Minibinder variants against a Cupriavidus NUDIX protein

The site on this NUDIX domain-containing protein from Cupriavidus posed a problem of mixed chemistry. Aromatic and aliphatic side chains lay among polar and charged ones, spread over strands, helices and loops. A binder had to cover the nonpolar surface while compensating any polar group it cut off from water. All structures and binding effects described here came from computation, with none measured in an experiment.

Target sequence: MKTKVRATVVCTRGGRILLVTKDDSRWALPGGRPGKAEVLASAAARVLYEETTLIAKGREFLFQVIVATTVHHVFVANISKTDAAMPGKEIQRCQWFAPSELDEIVVSPTTRHIIEGFCIVRNR

Starting minibinder, 75 residues: MLKKLIEEFDKATSAEEMSELFEKINDEARIELGDPKFNIWGGPYDPPPGNKEGDVIIYFEEDMKKAVEKLKKYI

Modelled complex:
């Protein structure tokens, strides 16, 4: 069975993390499949723009997260302090959440684990 | 094929490059070992399954290196 691949993006601003939702029922990090021959860092920037209109000024790979047969290549994107996140392709809302707020919303299990890994890397 | 990818992994200088090669190595290992269920992250075989059992595994750079090293003894 062939591994499914996604580029997944963590954006932070003022201690908050950007999440998106397609239908207001479940929040997740921005992410998507790379195109054919598309480098994963490029896919991360493209998906971020498509889903939120945010432009990544820089990207850094953090780690992989494996869920079943899907591999998320997780990046941190650097964005302008003043750019607004706007819902884009198939996204109903974008919102910045403090870590303390994540218990008050429905967050995908994968996104929750990725945020846990991000916090581990940040505390290094 | 598989050995070539592993050589590239060993030469990689960034975690991003390692990450892209790591998944390709897993796919090629299934072909070379003749086991479509082989999973370098935690399949039914040695090398080791990663950090913990369950549905979600986080692989940092060092975890990928360890997994590839263990795979080498099976090829």
């Amino acid at each position: 069975m062939k591994t499914k691949v996604r580029a997944t993006v963590v954006c932070t601003r003022g201690g908050r993390i950007l999440l998106v939702t397609k239908d207001d029922s479940r929040w997740a990090l921005p992410g998507g499949r790379p195109g054919k021959a598309e480098v994963l860092a490029s896919a991360a920037a493209r998906v971020l723009y498509e889903e939120t209109t945010l432009i990544a000024k820089g990207r850094e790979f953090l780690f992989q997260v494996i869920v079943a047969t899907t591999v998320h290549h997780v990046f941190v994107a650097n964005i302008s302090k003043t750019d607004a996140a706007m819902p884009g392709k198939e996204i109903q809302r974008c919102q910045w959440f403090a870590p303390s707020e994540l218990d008050e919303i429905v967050v995908s299990p994968t996104t929750r684990h990725i945020i846990e890994g991000f916090c581990i890397v940040r505390n290094r | 094929m598989l050995k070539k990818l592993i050589e590239e992994f060993d030469k990689a200088t960034s975690a991003e490059e390692m990450s892209e090669l790591f998944e390709k190595i897993n796919d090629e290992a299934r072909i070379e070992l003749g086991d479509p269920k082989f999973n370098i992250w935690g399949g039914p075989y040695d090398p080791p399954p990663g950090n913990k059992e369950g549905d979600v595994i986080i692989y940092f750079e060092e975890d990928m290196k360890k997994a590839v090293e263990k795979l080498k003894k099976y090829i």

Each variant was made from the incumbent, the best design up to that point, and compared with it. The first incumbent was the starting design, which could not be placed reliably on the target. Target residues are labelled as such; all others belong to the binder.

1. I58L/F60Y left predicted binding about the same and was not kept. The mutations rearranged an aliphatic side chain in strand 2 and added a hydroxyl to a ring in the following loop. Neither design had a dependable pose, so the tie said little about either position.

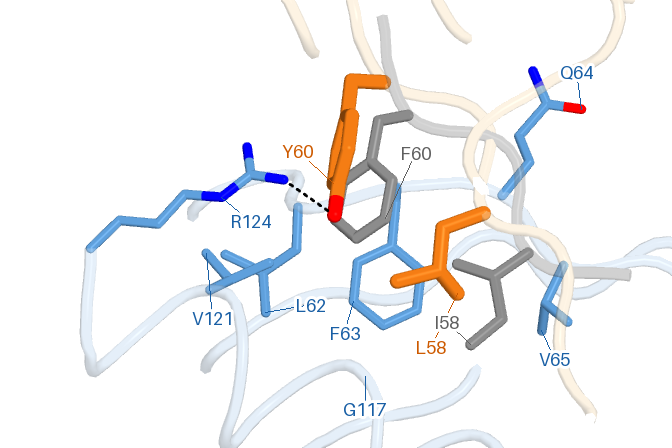
I58L/F60Y near target F63, V65 and V121, with old side chains in gray, new ones in orange and target residues in blue. The close-ups each come from a single predicted structure, whose polar contacts are dashed; a bond that most other predictions lack is treated as absent in the text.

2. E16K/E20D was computed to be unfavorable. It reversed one charge on helix 2 and shortened another acidic side chain a turn away. The binder's placement remained uncertain, leaving no contacts to explain the decline.

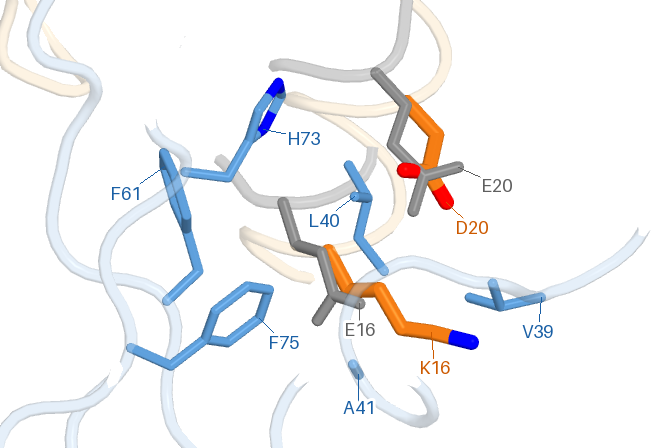
E16K/E20D beside target L40, A41, F61 and F75.

3. V56N/I58E was predicted to diminish binding. Both mutations replaced branched hydrophobic residues, which generally suit strands, with polar ones. Strand 2 may have lost stability or nonpolar surface, but no trustworthy pose was available to check this.

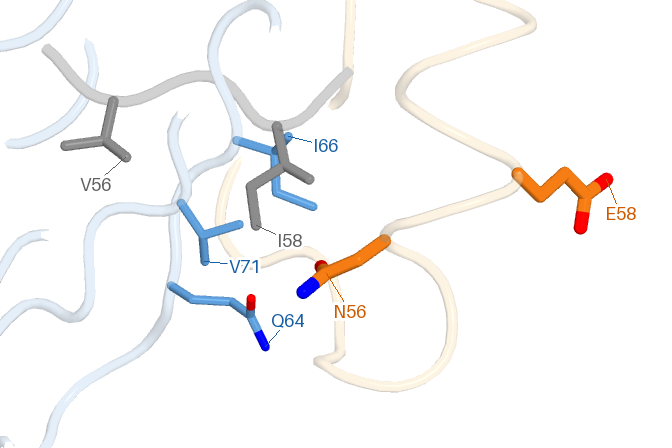
V56N/I58E with target Q64, I66 and V71, the old binder superimposed on the new pose.

4. E16D/S19F, on helix 2, was computed to be unfavorable. An acid became shorter and a small hydroxyl side chain gave way to a bulky ring. With the complex still unresolved, the cause was unclear.

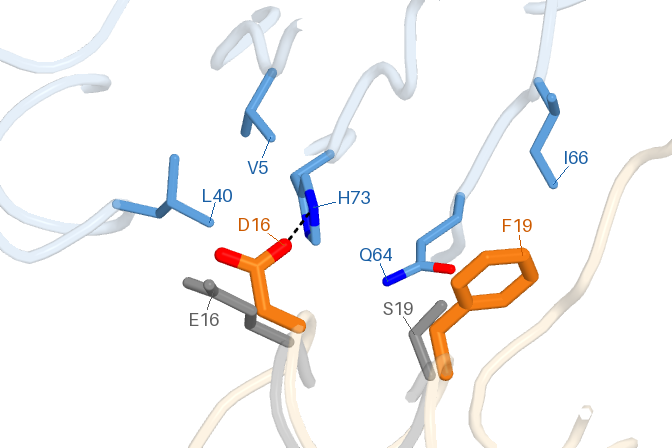
E16D/S19F with target L40, Q64 and H73, the old binder overlaid on the new pose.

5. F22L/E53S was predicted to boost binding greatly and became the incumbent. The binder now took a well-defined position, with S53 in strand 1 resting against target H113 and L22 in helix 2 just grazing target Q64. Serine may have fitted beside the histidine more easily than a long glutamate, while leucine may have altered the binder's internal packing. Their contributions could not be separated.

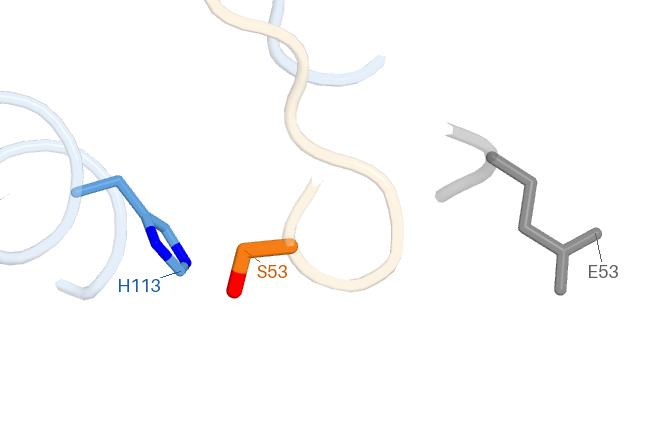
E53S beside target H113, with the old binder laid over the new pose.

6. W41V was computed to be strongly unfavorable. From its loop, W41 had lain against target T3, Q64, I66 and V71 and hydrogen-bonded to that glutamine. With valine, the binder could no longer be placed reliably. The indole's combination of broad nonpolar surface and a hydrogen-bond donor probably suited this mixed patch.

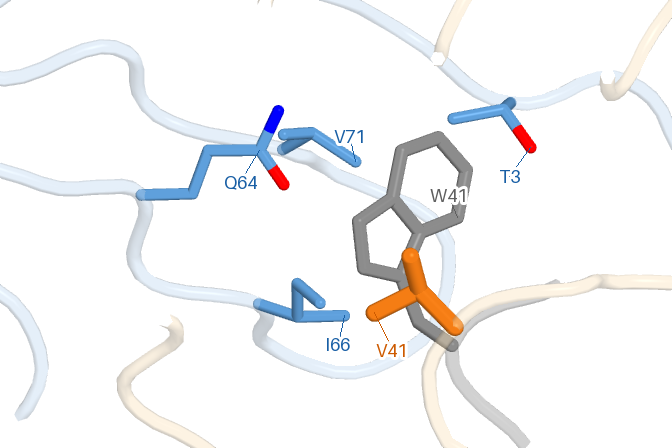
W41V among target T3, Q64, I66 and V71.

7. A15F/R30N, on helix 2, was predicted to diminish binding sharply. A15 had sat against target F61, while R30 had only brushed target M1, K2 and T3. The variant lacked a credible pose. Crowding by the new phenyl ring was plausible, although removing the arginine could also have mattered.

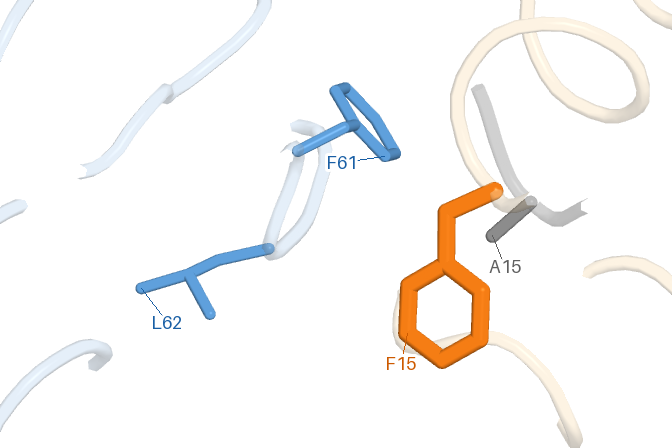
A15F next to target F61 and L62.

8. A15L/V56M was computed to be unfavorable. L15 still met target F61. At position 56, methionine retained target V67 and H113 but exchanged target V65 for target P109 and T110. Elsewhere, D27 lost its packing against target K2. The longer side chains may have seated the binder less well, though neither could be blamed individually.

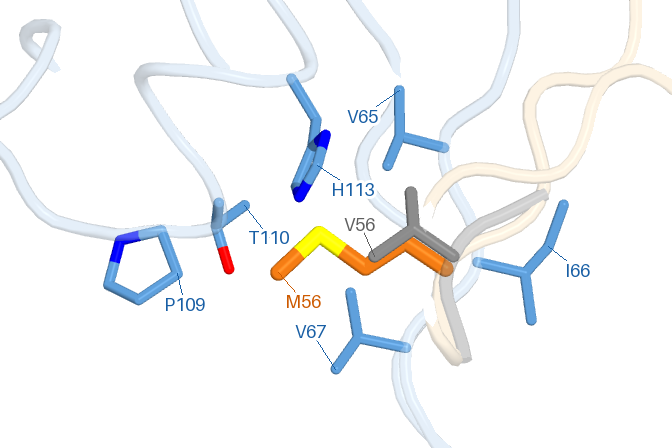
V56M with target V65, V67, P109, T110 and H113.

9. D27N/N51R was computed to be favorable, and both mutations were carried forward. On helix 2, D27 had touched target K2 and hydrogen-bonded to the backbone and side chain of target T3, whereas N27 only skimmed that threonine. In strand 1, N51 had lacked a stable partner, but R51 used its backbone to hydrogen-bond to target H113. The gain there may have outweighed the lost bonds, or removing the aspartate's charge may itself have helped.

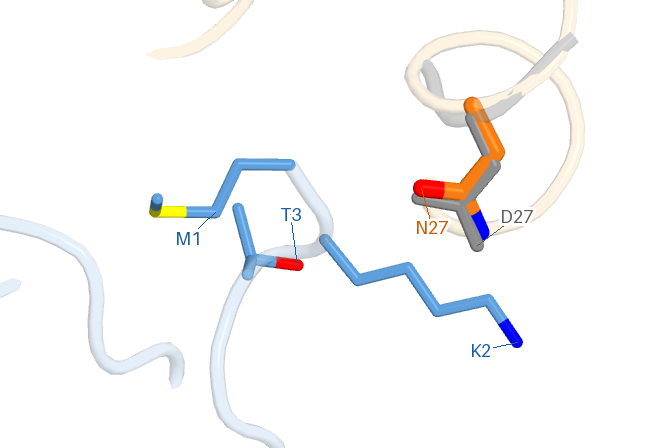
D27N beside target M1, K2 and T3.

10. Y59H was predicted to diminish binding greatly. Y59 had paired its strand 2 backbone with that of target Q64 and laid its ring against target I66. Histidine left the pose uncertain. Since it has the same backbone groups, its smaller, more polar ring presumably gave the pairing less support.

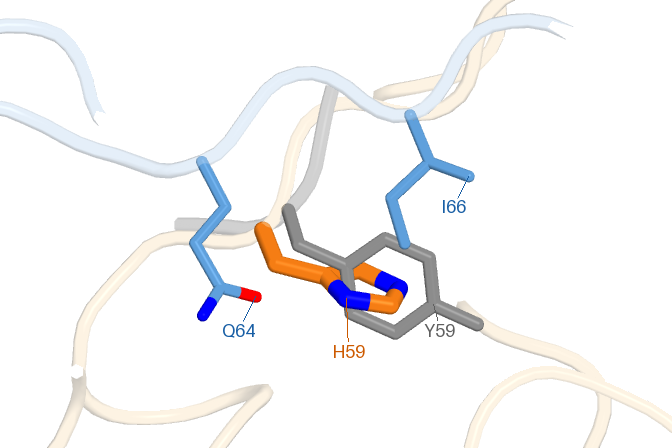
Y59H alongside target Q64 and I66.

11. E23V was predicted to boost binding substantially and entered the incumbent. On helix 2, E23 had contacted and hydrogen-bonded to target H73; valine instead settled against target T3 and V71. Elsewhere, E16 gained a hydrogen bond to the backbone of target A41, R51 reached target I120, and I57 met target I66. E20 lost its bond to the backbone of target L40, and W41 its packing against target Q64. A compact nonpolar residue probably cost less to bury here than a carboxylate, even a hydrogen-bonded one.

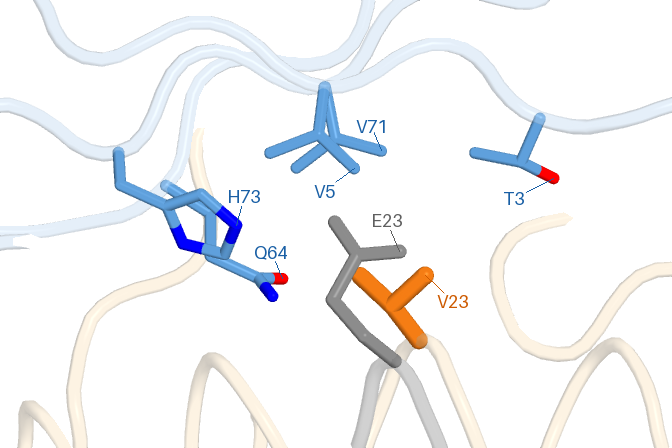
E23V among target T3, V5, V71 and H73.

12. I58V/Y59F was computed to be highly unfavorable. V58 still touched target F63, and F59 kept the backbone pairing with target Q64 while contacting target I66. On helix 2, the bond from E16 to target A41 gave way to one from E20 to target L40. The local contacts did not explain so large a penalty for trimming a carbon and a hydroxyl.

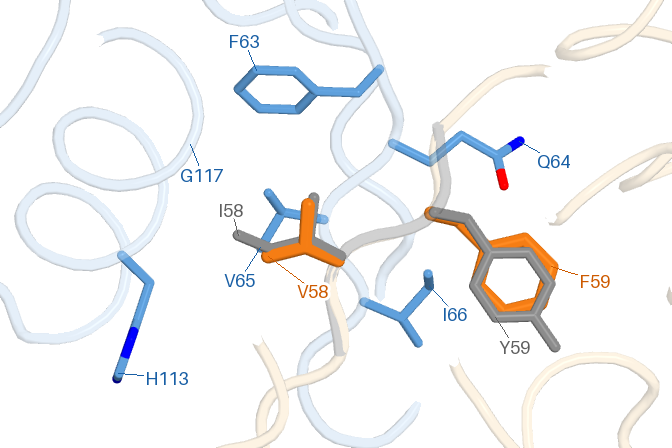
I58V/Y59F along target F63, Q64, V65 and I66.

13. R30E was predicted to diminish binding. In the incumbent, R30 hydrogen-bonded to the backbone of target M1, which glutamate scarcely reached. Arginine can donate to a backbone carbonyl and a carboxylate cannot, a likely reason for the loss. A new bond from N27 to target T3 and contact between I58 and target V65 did not compensate.

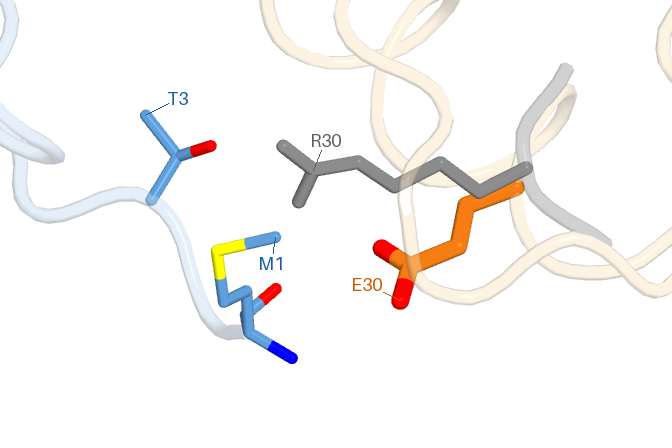
R30E near target M1 and T3.

14. N27Q/R30W was computed to be markedly unfavorable. Q27 made only glancing contact with target K2 and T3, and W30 lost the bond to target M1. The E16 bond and the R51 and I57 packing gained in variant 11 also disappeared, although other contacts formed, including V56 with target T110. The added bulk may have shifted the binder without securing it to the target's N-terminus.

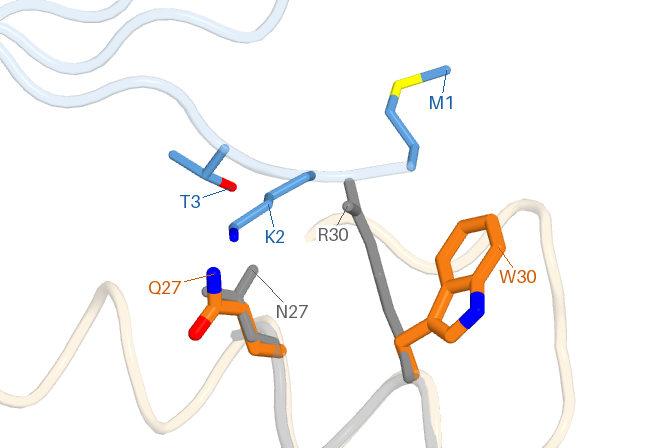
N27Q/R30W by target M1, K2 and T3.

15. E20Q/R51Y was predicted to diminish binding. Q20 lay against target L40 as E20 had. R51, however, had formed a salt bridge with target E116 and leaned on target I120, while tyrosine found no lasting partner. Losing the arginine was the likelier cause, though the paired mutations left this unproven.

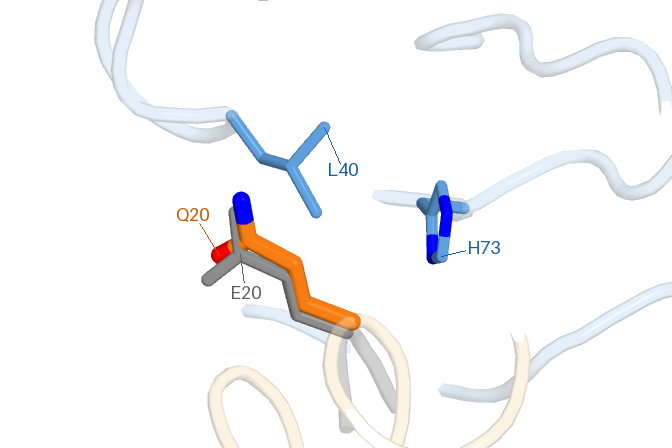
E20Q with target L40 and H73.

16. W41Y/I58F was computed to be very unfavorable. Y41 kept a hydrogen bond to target Q64 and covered target T3, I66 and V71, while F58 extended from target F63 to target V65 and G117. Yet V23 lost its packing against target T3 and V71, and E16 its bond to target A41. Wider contact at the mutated positions may have come at the expense of helix 2's fit.

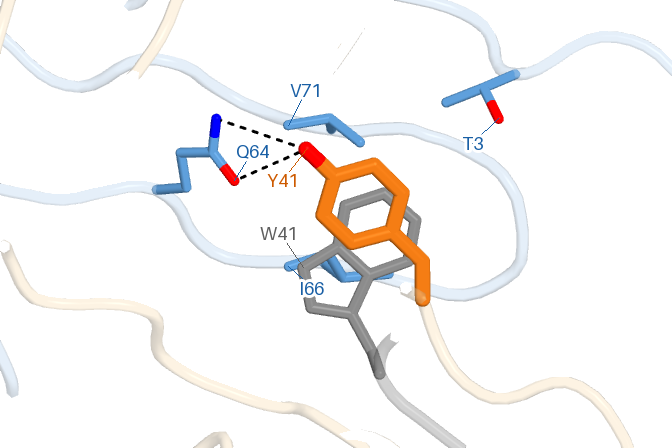
W41Y amid target T3, Q64, I66 and V71.

17. W41F/F60Y was predicted to diminish binding severely. F41 still covered target I66 and V71 but had no donor for target Q64. Y60 retained target F63 and V121 while losing target I120. Hydrogen bonds from S19 to target Q64 and from E16 to target A41 also disappeared. Either the missing donor or the added hydroxyl at a hydrophobic patch could have been responsible.

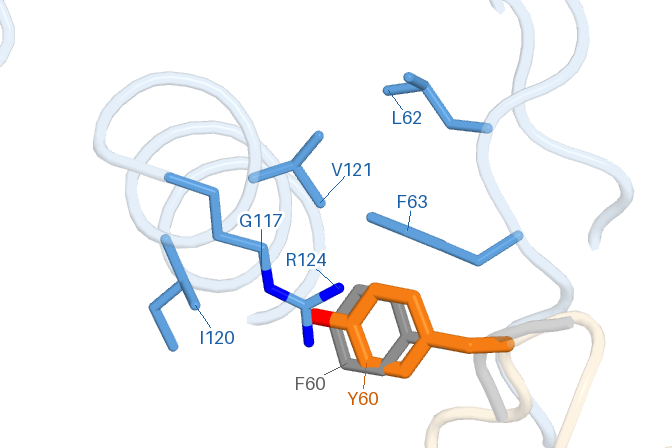
F60Y near target F63, I120 and V121.

18. R51T/F60T was computed to be strongly unfavorable. T51 kept neither the salt bridge to target E116 nor the contact with target I120. Where F60 had nestled among target F63, I120 and V121, T60 merely grazed the phenylalanine. Threonine was probably too short for either role, though each mutation's share was unknown.

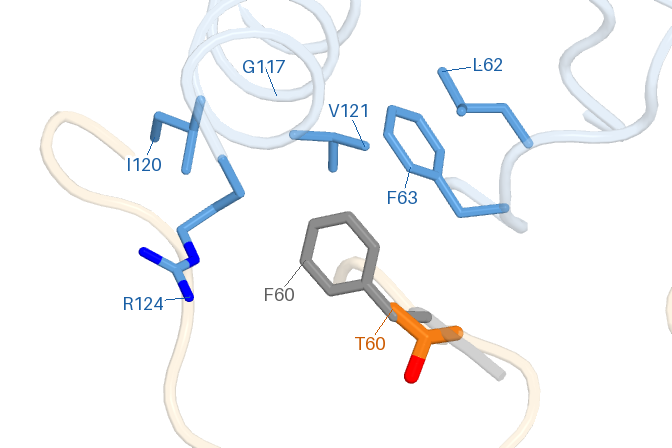
F60T with target F63, I120 and V121.

The best design overall was variant 11, carrying F22L/E23V/D27N/N51R/E53S. It had a confidently modelled interface and was predicted to bind far better than the start.

Final sequence: MLKKLIEEFDKATSAEEMSELLVKINNEARIELGDPKFNIWGGPYDPPPGRKSGDVIIYFEEDMKKAVEKLKKYI

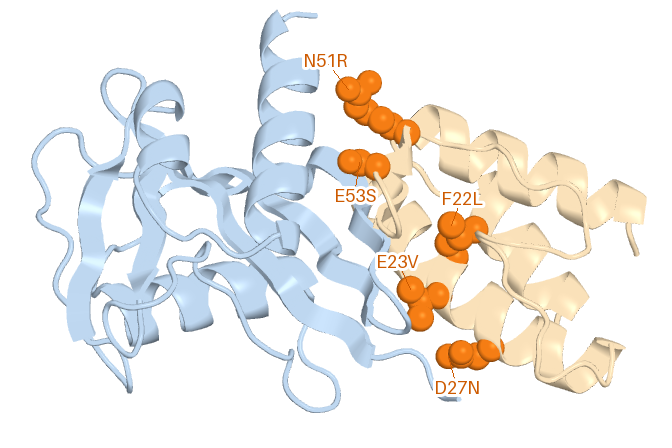
The whole final complex, with the target in pale blue, the binder in pale orange and side chains that differ from the start as orange spheres.

The predictions favored a binder whose strand 2 paired with the target backbone, I57 with target I66 and Y59 with target Q64. Hydrophobic side chains flanked that pairing: V56 on target V67, I58 on target F63, and F60 among target F63, I120 and V121. Single mutations gave the clearest support for tryptophan at 41, tyrosine over histidine at 59, valine over glutamate at 23, and arginine over glutamate at 30.

The remaining preferences rested on paired mutations. They included small residues at 15 and 19 against target F61, serine at 53 hydrogen-bonding to target H113, and arginine at 51 reaching target E116, with L22 and N27 carried alongside. E16 bonded to the backbone of target A41, a contact missing from several poorer variants. E62 formed a salt bridge with target R124 but was never varied.

The predictions argued against acids at 23 and 30, against shrinking the aromatics at 41, 59 and, less certainly, 60, and tentatively against extra bulk at 15, 56 and 58. Even conservative pairs of mutations around strand 2 and W41 fared badly once the pose was defined, so the favored side chains were those that suited their own patch while preserving the fit of both strand 2 and helix 2.